Side-chain choices in a minibinder for a Fictibacillus sporulation protein

A tryptophan on a loop is the most distinctive residue of this site on a sporulation protein from Fictibacillus. Several charged side chains lie around it, and a helical stretch nearby offers mostly nonpolar ones. The structures and binding effects described here are all predictions, and none has been measured.

The target sequence is: MLKKCMSLFKLGQATIDLKLDSYELKPGENVNGFFLLKGRWMKQIIKRLECDLIVQNQEDKTERMIESVTTIYMSKELTPDGSIEIPMSYQLPDDLISSSPTVTYRLQTRLICDKSRCVDHDEITICG

The starting binder, a helical protein of 85 residues, is: SAEVAIIRAWYAQLSEEDLGGMRNFMRYQINRYRRRHGLPPEGEDEGGAEDEDYPPLNEEDFRMYQLFFPLAQAELDRKRRAANQ

Co-folded model of the target and the binder:
């Protein structure tokens, strides 16, 4: 019973998704898109959005944060079934090595609310 | 039962707005399961536009939502009556 209550509570948490104009990018290129925040059944107060650029080595599964893409502090209500779009623009570092079967990149977005936290992952490909 | 008492205690702690949202969510999940199994909807059906946003429901979860939904409706009715006093 308690596990079912916790599952229902978890499904009531807000969601976040990062929508990019392009997922194939070059070092130094400006990345554009928006964050789409959606409410579920629970009203939430959004406190912070954090987005980080992560590189992962696929051979040993280690990863590291290259840098913070953005951090947005706010105090904004997200109503049940509501949505909020937040524009995003970020210039990639000039010195990124190209994506390969062993080197992969992603944007990791965390949304921190008064009642919950959620995470989104978006793989990107660095060409050339 | 003790399990029903636990869920009622939890519902009592929720705001009217959050409880209403949860009731609507449970109705959606019940109807999502019923759509997948060729059954008619129960009450208001918001359609299947978001069905792919959620993992599949097994029968156990479906039965639990069927138990939880009327308890949420009853508590929502109680909160609304109390607010009008």

Each design is compared with the parent, meaning the best design up to that point.

Is it harmful or helpful to change the binder's Ile6 to Glu, Met22 to Leu and Met64 to Asp? Helpful, the prediction suggests, and this design becomes the parent. In helix 4, Asp64 still rests against target Met1 and Lys4, and its negative charge adds a salt bridge to the lysine. In helix 2, Leu22 takes over methionine's contacts with target Leu8 and Trp41. In helix 1, Glu6 largely lets go of target Leu2, so the overall gain may hide a cost.

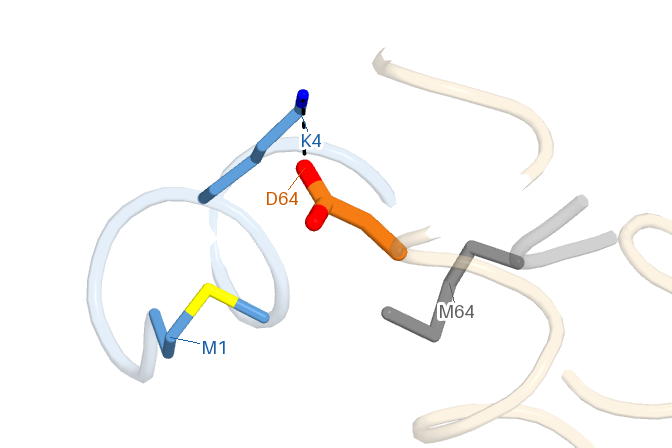
Binder Met64 to Asp, with the old side chain gray, the new one orange, and target Met1 and Lys4 blue. The close-ups each come from a single predicted structure, whose polar contacts are dashed; the discussion ignores those that don't recur across predictions.

Does changing Tyr65 to Phe and Leu67 to Phe impair binding? Yes, predicted binding is impaired, and the parent stays. Both lie in helix 4. Phe65 still meets target Leu8 without the hydroxyl, while position 67 gives up a faint contact with target Met1. Binder Trp10 also trades target Leu2 and Met6 for Leu8. These shifts do not clearly explain the loss.

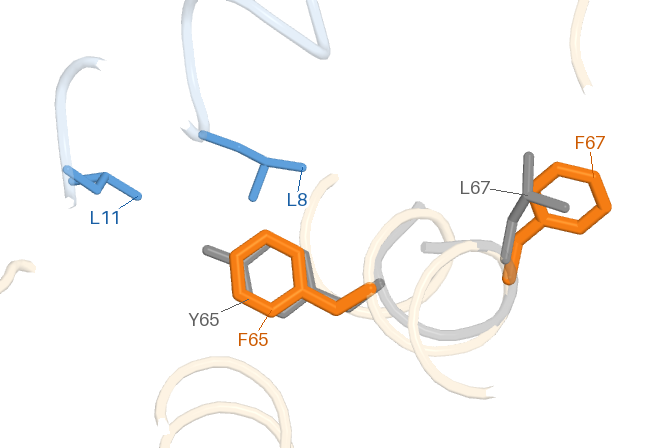
Tyr65 to Phe and Leu67 to Phe near target Leu8 and Leu11, with the old binder laid onto the new pose.

Can you tell me whether the design with Glu6 to Ile and Asp61 to Lys gains or loses affinity? It gains a great deal of predicted affinity and becomes the parent. Ile6 lies against target Leu2 again, plausibly because a hydrocarbon suits that neighbor better than a charge does. Binder Asp18 gains a hydrogen bond to the backbone of target Lys43, and binder Trp10 shifts onto target Leu8 and Trp41. In helix 4, Lys61 loses aspartate's salt bridge to target Lys4 and finds no lasting partner, so its contribution is unclear.

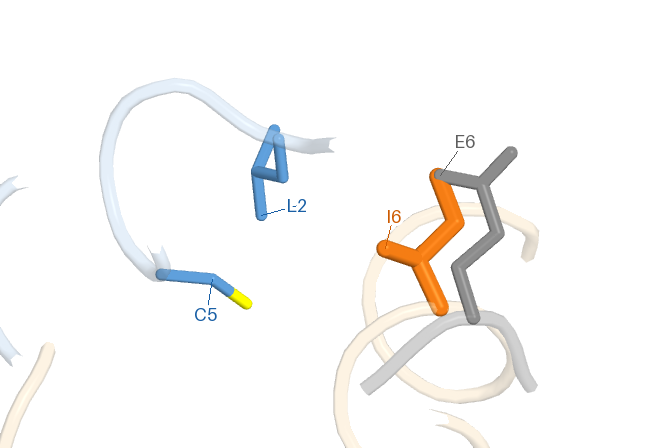
Glu6 to Ile near target Leu2 and Cys5, with the old binder laid onto the new pose.

Are Ile7 to Tyr, Asp18 to Leu and Asp53 to Glu harmful or helpful? Harmful, according to the prediction. In helix 2, Leu18 touches target Met42 and Lys115 but loses aspartate's salt bridge to Lys115 and hydrogen bond to the Lys43 backbone. Tyr7 adds contact with target Lys4, and Glu53 preserves the salt bridges from helix 3 to target Lys38 and Arg40, which makes position 18 the likeliest cause.

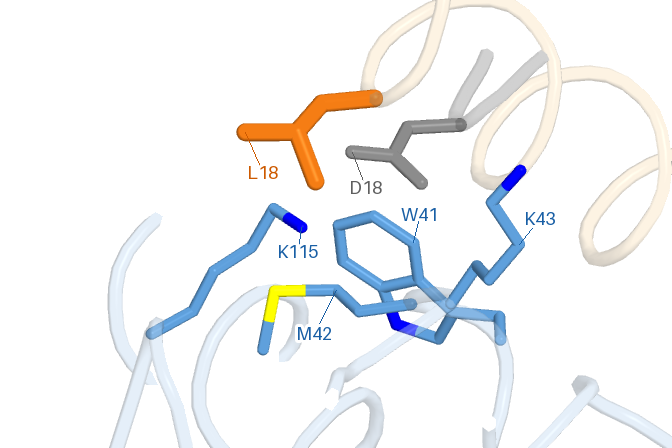
Asp18 to Leu among target Trp41, Met42, Lys43 and Lys115.

Do Glu3 to Arg, Leu22 to Ser and Phe25 to Leu impair binding? Yes, predicted binding is severely impaired, and the binder cannot be placed reliably on the target. In the parent, Glu3 pairs with target Lys4, Leu22 covers target Leu8 and Trp41, and Phe25 meets target Leu11 and Trp41. Reversing the charge could repel the lysine, while the smaller side chains could leave that nonpolar patch poorly covered.

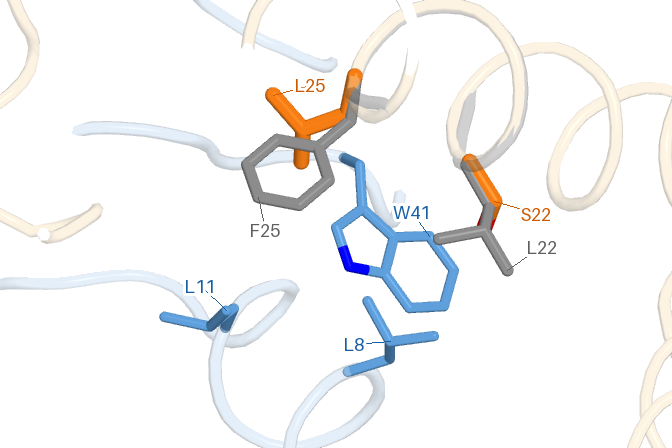
Leu22 to Ser and Phe25 to Leu, laid onto the parent's pose beside target Leu8, Leu11 and Trp41.

Does the design with Ile6 to Ala, Leu22 to Val and Tyr65 to Arg gain or lose affinity? It is predicted to lose heavily, and again no trustworthy bound arrangement emerges. The parent uses these positions to cover target Leu2, Leu8 and Trp41. Shortening two side chains and bringing a charge toward Leu8 probably undermines that packing, though the effects cannot be separated.

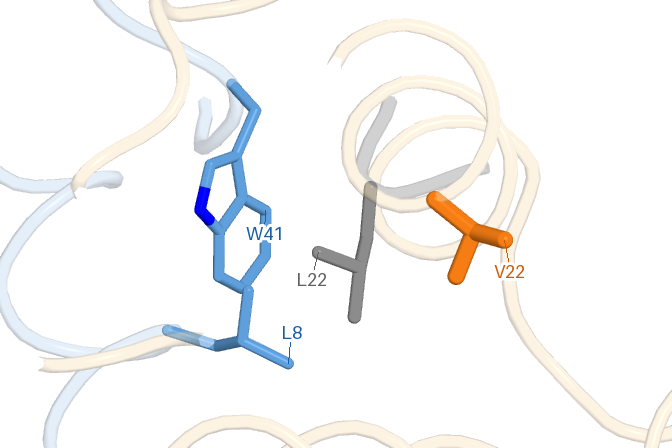
Leu22 to Val, laid onto the parent's pose beside target Leu8 and Trp41.

Is Met26 to Leu with Tyr28 to Arg harmful or helpful? Helpful, as modelled, and both helix 2 replacements pass into the new parent. Leu26 settles against target Leu8, which methionine only grazes. Arg28 forms a salt bridge with target Asp81, where tyrosine has no stable contact. Closer nonpolar packing, the new charge pair or both could account for the gain.

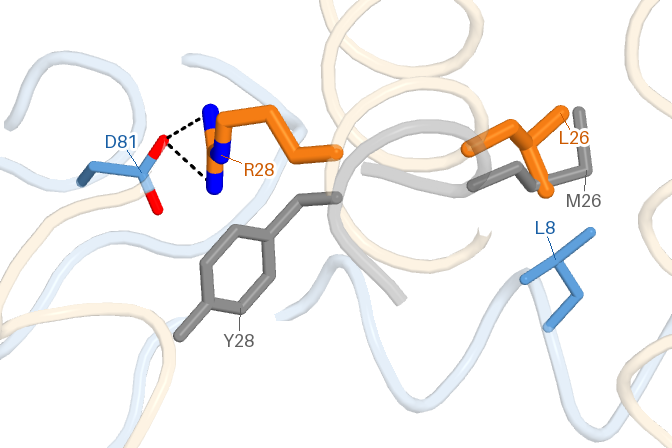
Met26 to Leu and Tyr28 to Arg with target Leu8 and Asp81.

Does changing Leu22 to Val and Asp64 to Tyr impair binding? Yes, computed binding is much weaker. Val22 still reaches target Leu8 and Trp41, although its shorter side chain, branched close to the backbone, may fit them less well. Tyr64 stays against target Lys4 but has no charge to maintain the salt bridge.

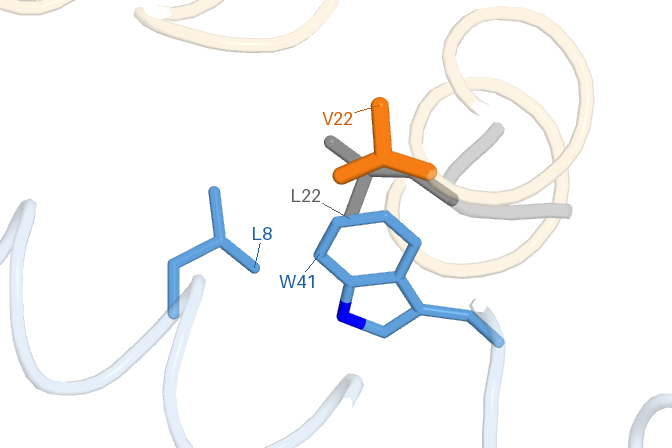
Leu22 to Val beside target Leu8 and Trp41.

Is affinity gained or lost with Asp18 to Ala, Leu26 to Val and Glu60 to Asp? The predicted loss is large. Ala18 gives up aspartate's contacts with target Met42, Lys43 and Lys115, and Val26 scarcely reaches target Leu8. Position 60 has only a marginal contact with target Lys4 to lose, so the two shortened side chains in helix 2 are the stronger suspects.

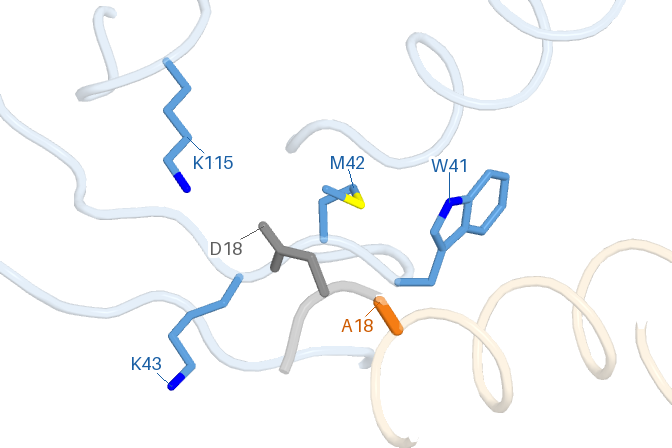
Asp18 to Ala with target Trp41, Met42, Lys43 and Lys115.

Are Tyr54 to Glu, Asp64 to Leu and Phe68 to Met harmful or helpful? Harmful, by the computed comparison. In a binder loop, Glu54 forms a salt bridge with target Arg40 but loses tyrosine's hydrogen bond to target Asp81. Leu64 touches target Lys4 without pairing with its charge. In helix 4, Phe68 spans target Met1, Lys4, Cys5 and Leu8, whereas Met68 keeps only Leu8. Each replacement gives something up, so this design singles out none.

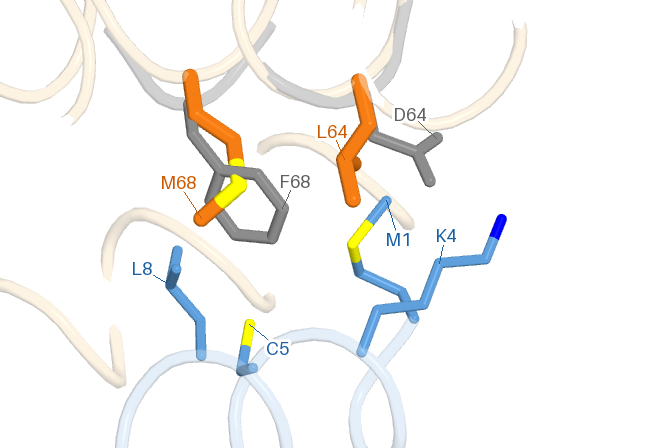
Phe68 to Met and Asp64 to Leu against target Met1, Lys4, Cys5 and Leu8.

Do Glu3 to Asp and Phe68 to Ala impair binding? Yes, binding is expected to weaken. Asp3 keeps its contact with target Met1, but Ala68 no longer holds onto the target helix, and binder Leu22 and Phe25 both slip off target Leu8. Lost bulk at position 68 is the more plausible explanation.

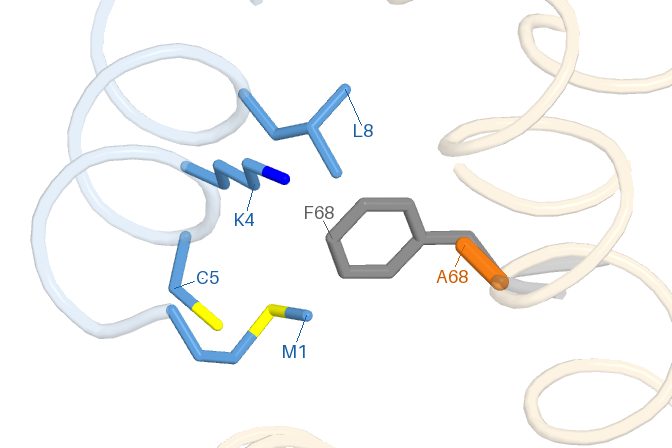
Phe68 to Ala with target Met1, Lys4, Cys5 and Leu8.

Can you tell me whether Leu22 to Phe, Phe25 to Leu and Glu60 to Trp raise or lower affinity? They lower predicted affinity sharply. Phe22 still meets target Leu8 and Trp41, but Leu25 retains only Trp41, and binder Leu26 also loses Leu8. Trp60 adds packing against target Lys4 and Leu8 without rescuing the design. The arrangement of shapes around Leu8 may matter more than the amount of nonpolar surface.

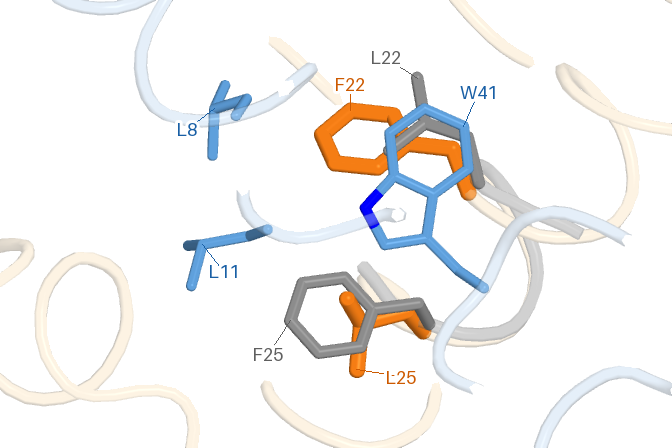
Leu22 to Phe and Phe25 to Leu beside target Leu8, Leu11 and Trp41.

Is Ile6 to Val with Phe68 to Met harmful or helpful? Neither, apparently: predicted binding is about the same, and the parent is kept. Val6 preserves the contacts with target Met1 and Leu2. Met68 touches only target Leu8, while binder Glu60 gains a salt bridge to target Lys4 that may compensate. A sizeable nonpolar side chain seems able to stand in for the ring here.

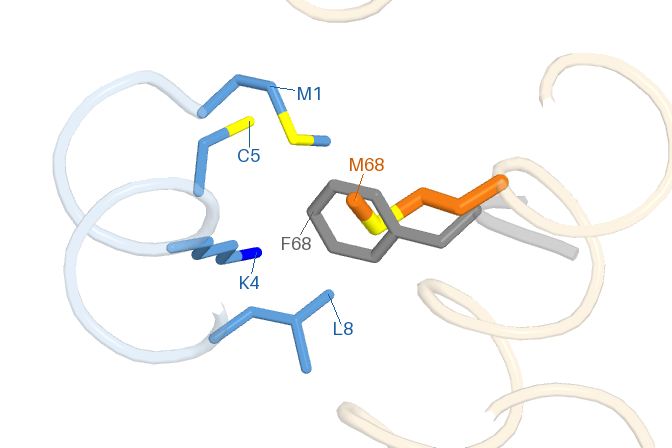
Phe68 to Met with target Met1, Lys4, Cys5 and Leu8.

Do Leu14 to Glu and Leu22 to Met impair binding? Yes, modelled binding is impaired. Position 14, in a binder loop, only brushes the target, at Trp41 before and Phe9 after. Met22 meets target Leu8 and Trp41 just as leucine does, so the contacts leave the loss unexplained. Methionine's flexibility or a charge near aromatic rings might be responsible.

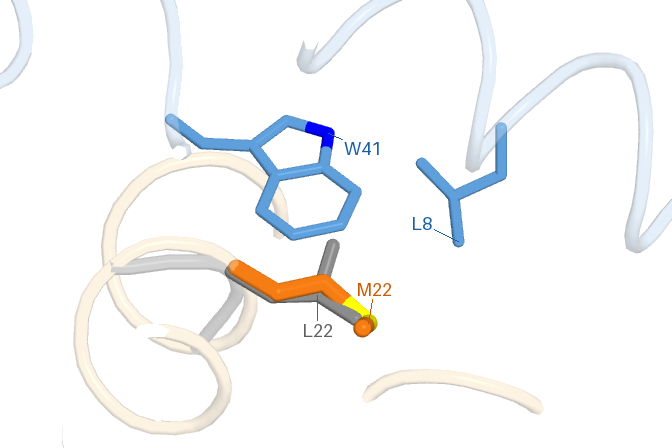
Leu22 to Met beside target Leu8 and Trp41.

Does the design with Asp18 to Trp, Gly21 to Leu and Phe68 to Met gain or lose affinity? It loses predicted affinity. Trp18 leans on target Met42 and Lys115 without aspartate's salt bridge or backbone hydrogen bond. Leu21 reaches target Trp41 and Pro80, but binder Trp10 loses Trp41. Met68 covers less than phenylalanine, yet it is tolerated alongside Val6, which points toward the helix 2 replacements.

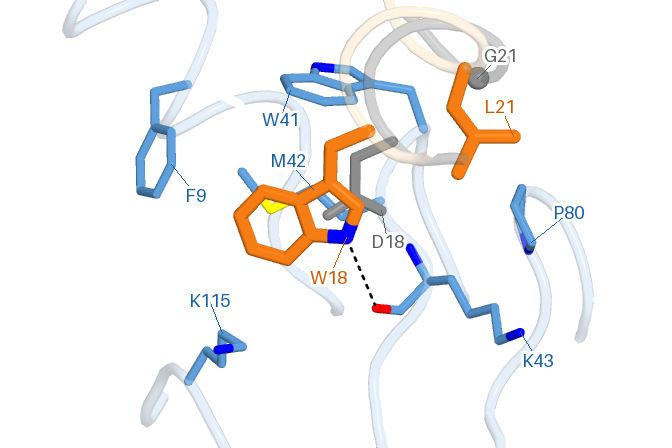
Asp18 to Trp and Gly21 to Leu near target Trp41, Met42, Pro80 and Lys115.

Are Ile7 to Trp and Asp18 to Tyr harmful or helpful? Very harmful, the prediction indicates. Tyr18 keeps a hydrogen bond to the backbone of target Lys43 but loses the salt bridge to target Lys115. Trp7 spreads from target Met1 onto Lys4, Cys5 and Leu8, while binder Ile6, Trp10 and Leu22 lose target Leu2, Trp41 and Leu8, respectively. The added bulk may be displacing useful packing.

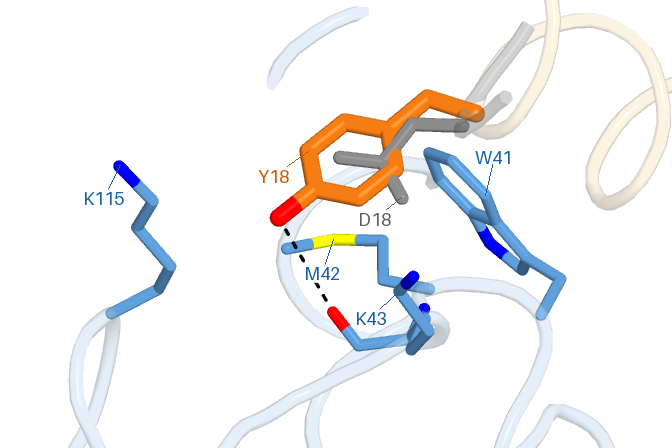
Asp18 to Tyr with target Trp41, Met42, Lys43 and Lys115.

Which design is best overall? It is the parent formed by adding Leu26 and Arg28, which has a confidently modelled interface and is predicted to bind far better than the start. It carries Met22 to Leu, Met26 to Leu, Tyr28 to Arg, Asp61 to Lys and Met64 to Asp.

Its sequence is: SAEVAIIRAWYAQLSEEDLGGLRNFLRRQINRYRRRHGLPPEGEDEGGAEDEDYPPLNEEKFRDYQLFFPLAQAELDRKRRAANQ

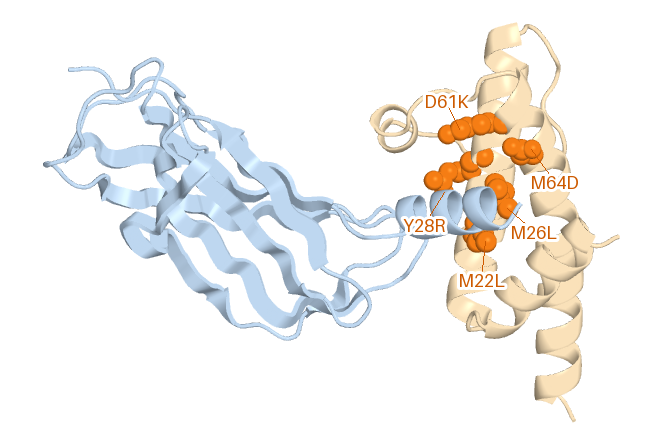
The whole final complex, with the target pale blue, the binder pale orange and side chains that differ from the start as orange spheres.

What does this target want from a binder? The predictions favor a fitted nonpolar cover for target Leu8 and Trp41, supplied by binder Trp10, Leu22 and Phe25, with Leu26 and Tyr65 also against Leu8. Along the target helix, they favor isoleucine or valine at binder position 6 and a substantial nonpolar residue at 68, phenylalanine or perhaps methionine.

Around that core they favor complementary charges. Binder Asp18 pairs with target Lys115 and hydrogen bonds to the Lys43 backbone, while binder Glu17, Asp53, Asp64 and Arg28 pair with target Lys43, Lys38, Lys4 and Asp81, respectively. Binder Tyr54 adds a hydrogen bond to Asp81.

Because the replacements come in groups, these preferences remain inferences. The predictions argue against exchanging Asp18 or Asp64 for uncharged residues, moving away from leucine at 22, shrinking Phe25 or Leu26, cutting Phe68 down to alanine, and putting large rings at 7 or 60 merely to touch more of the target.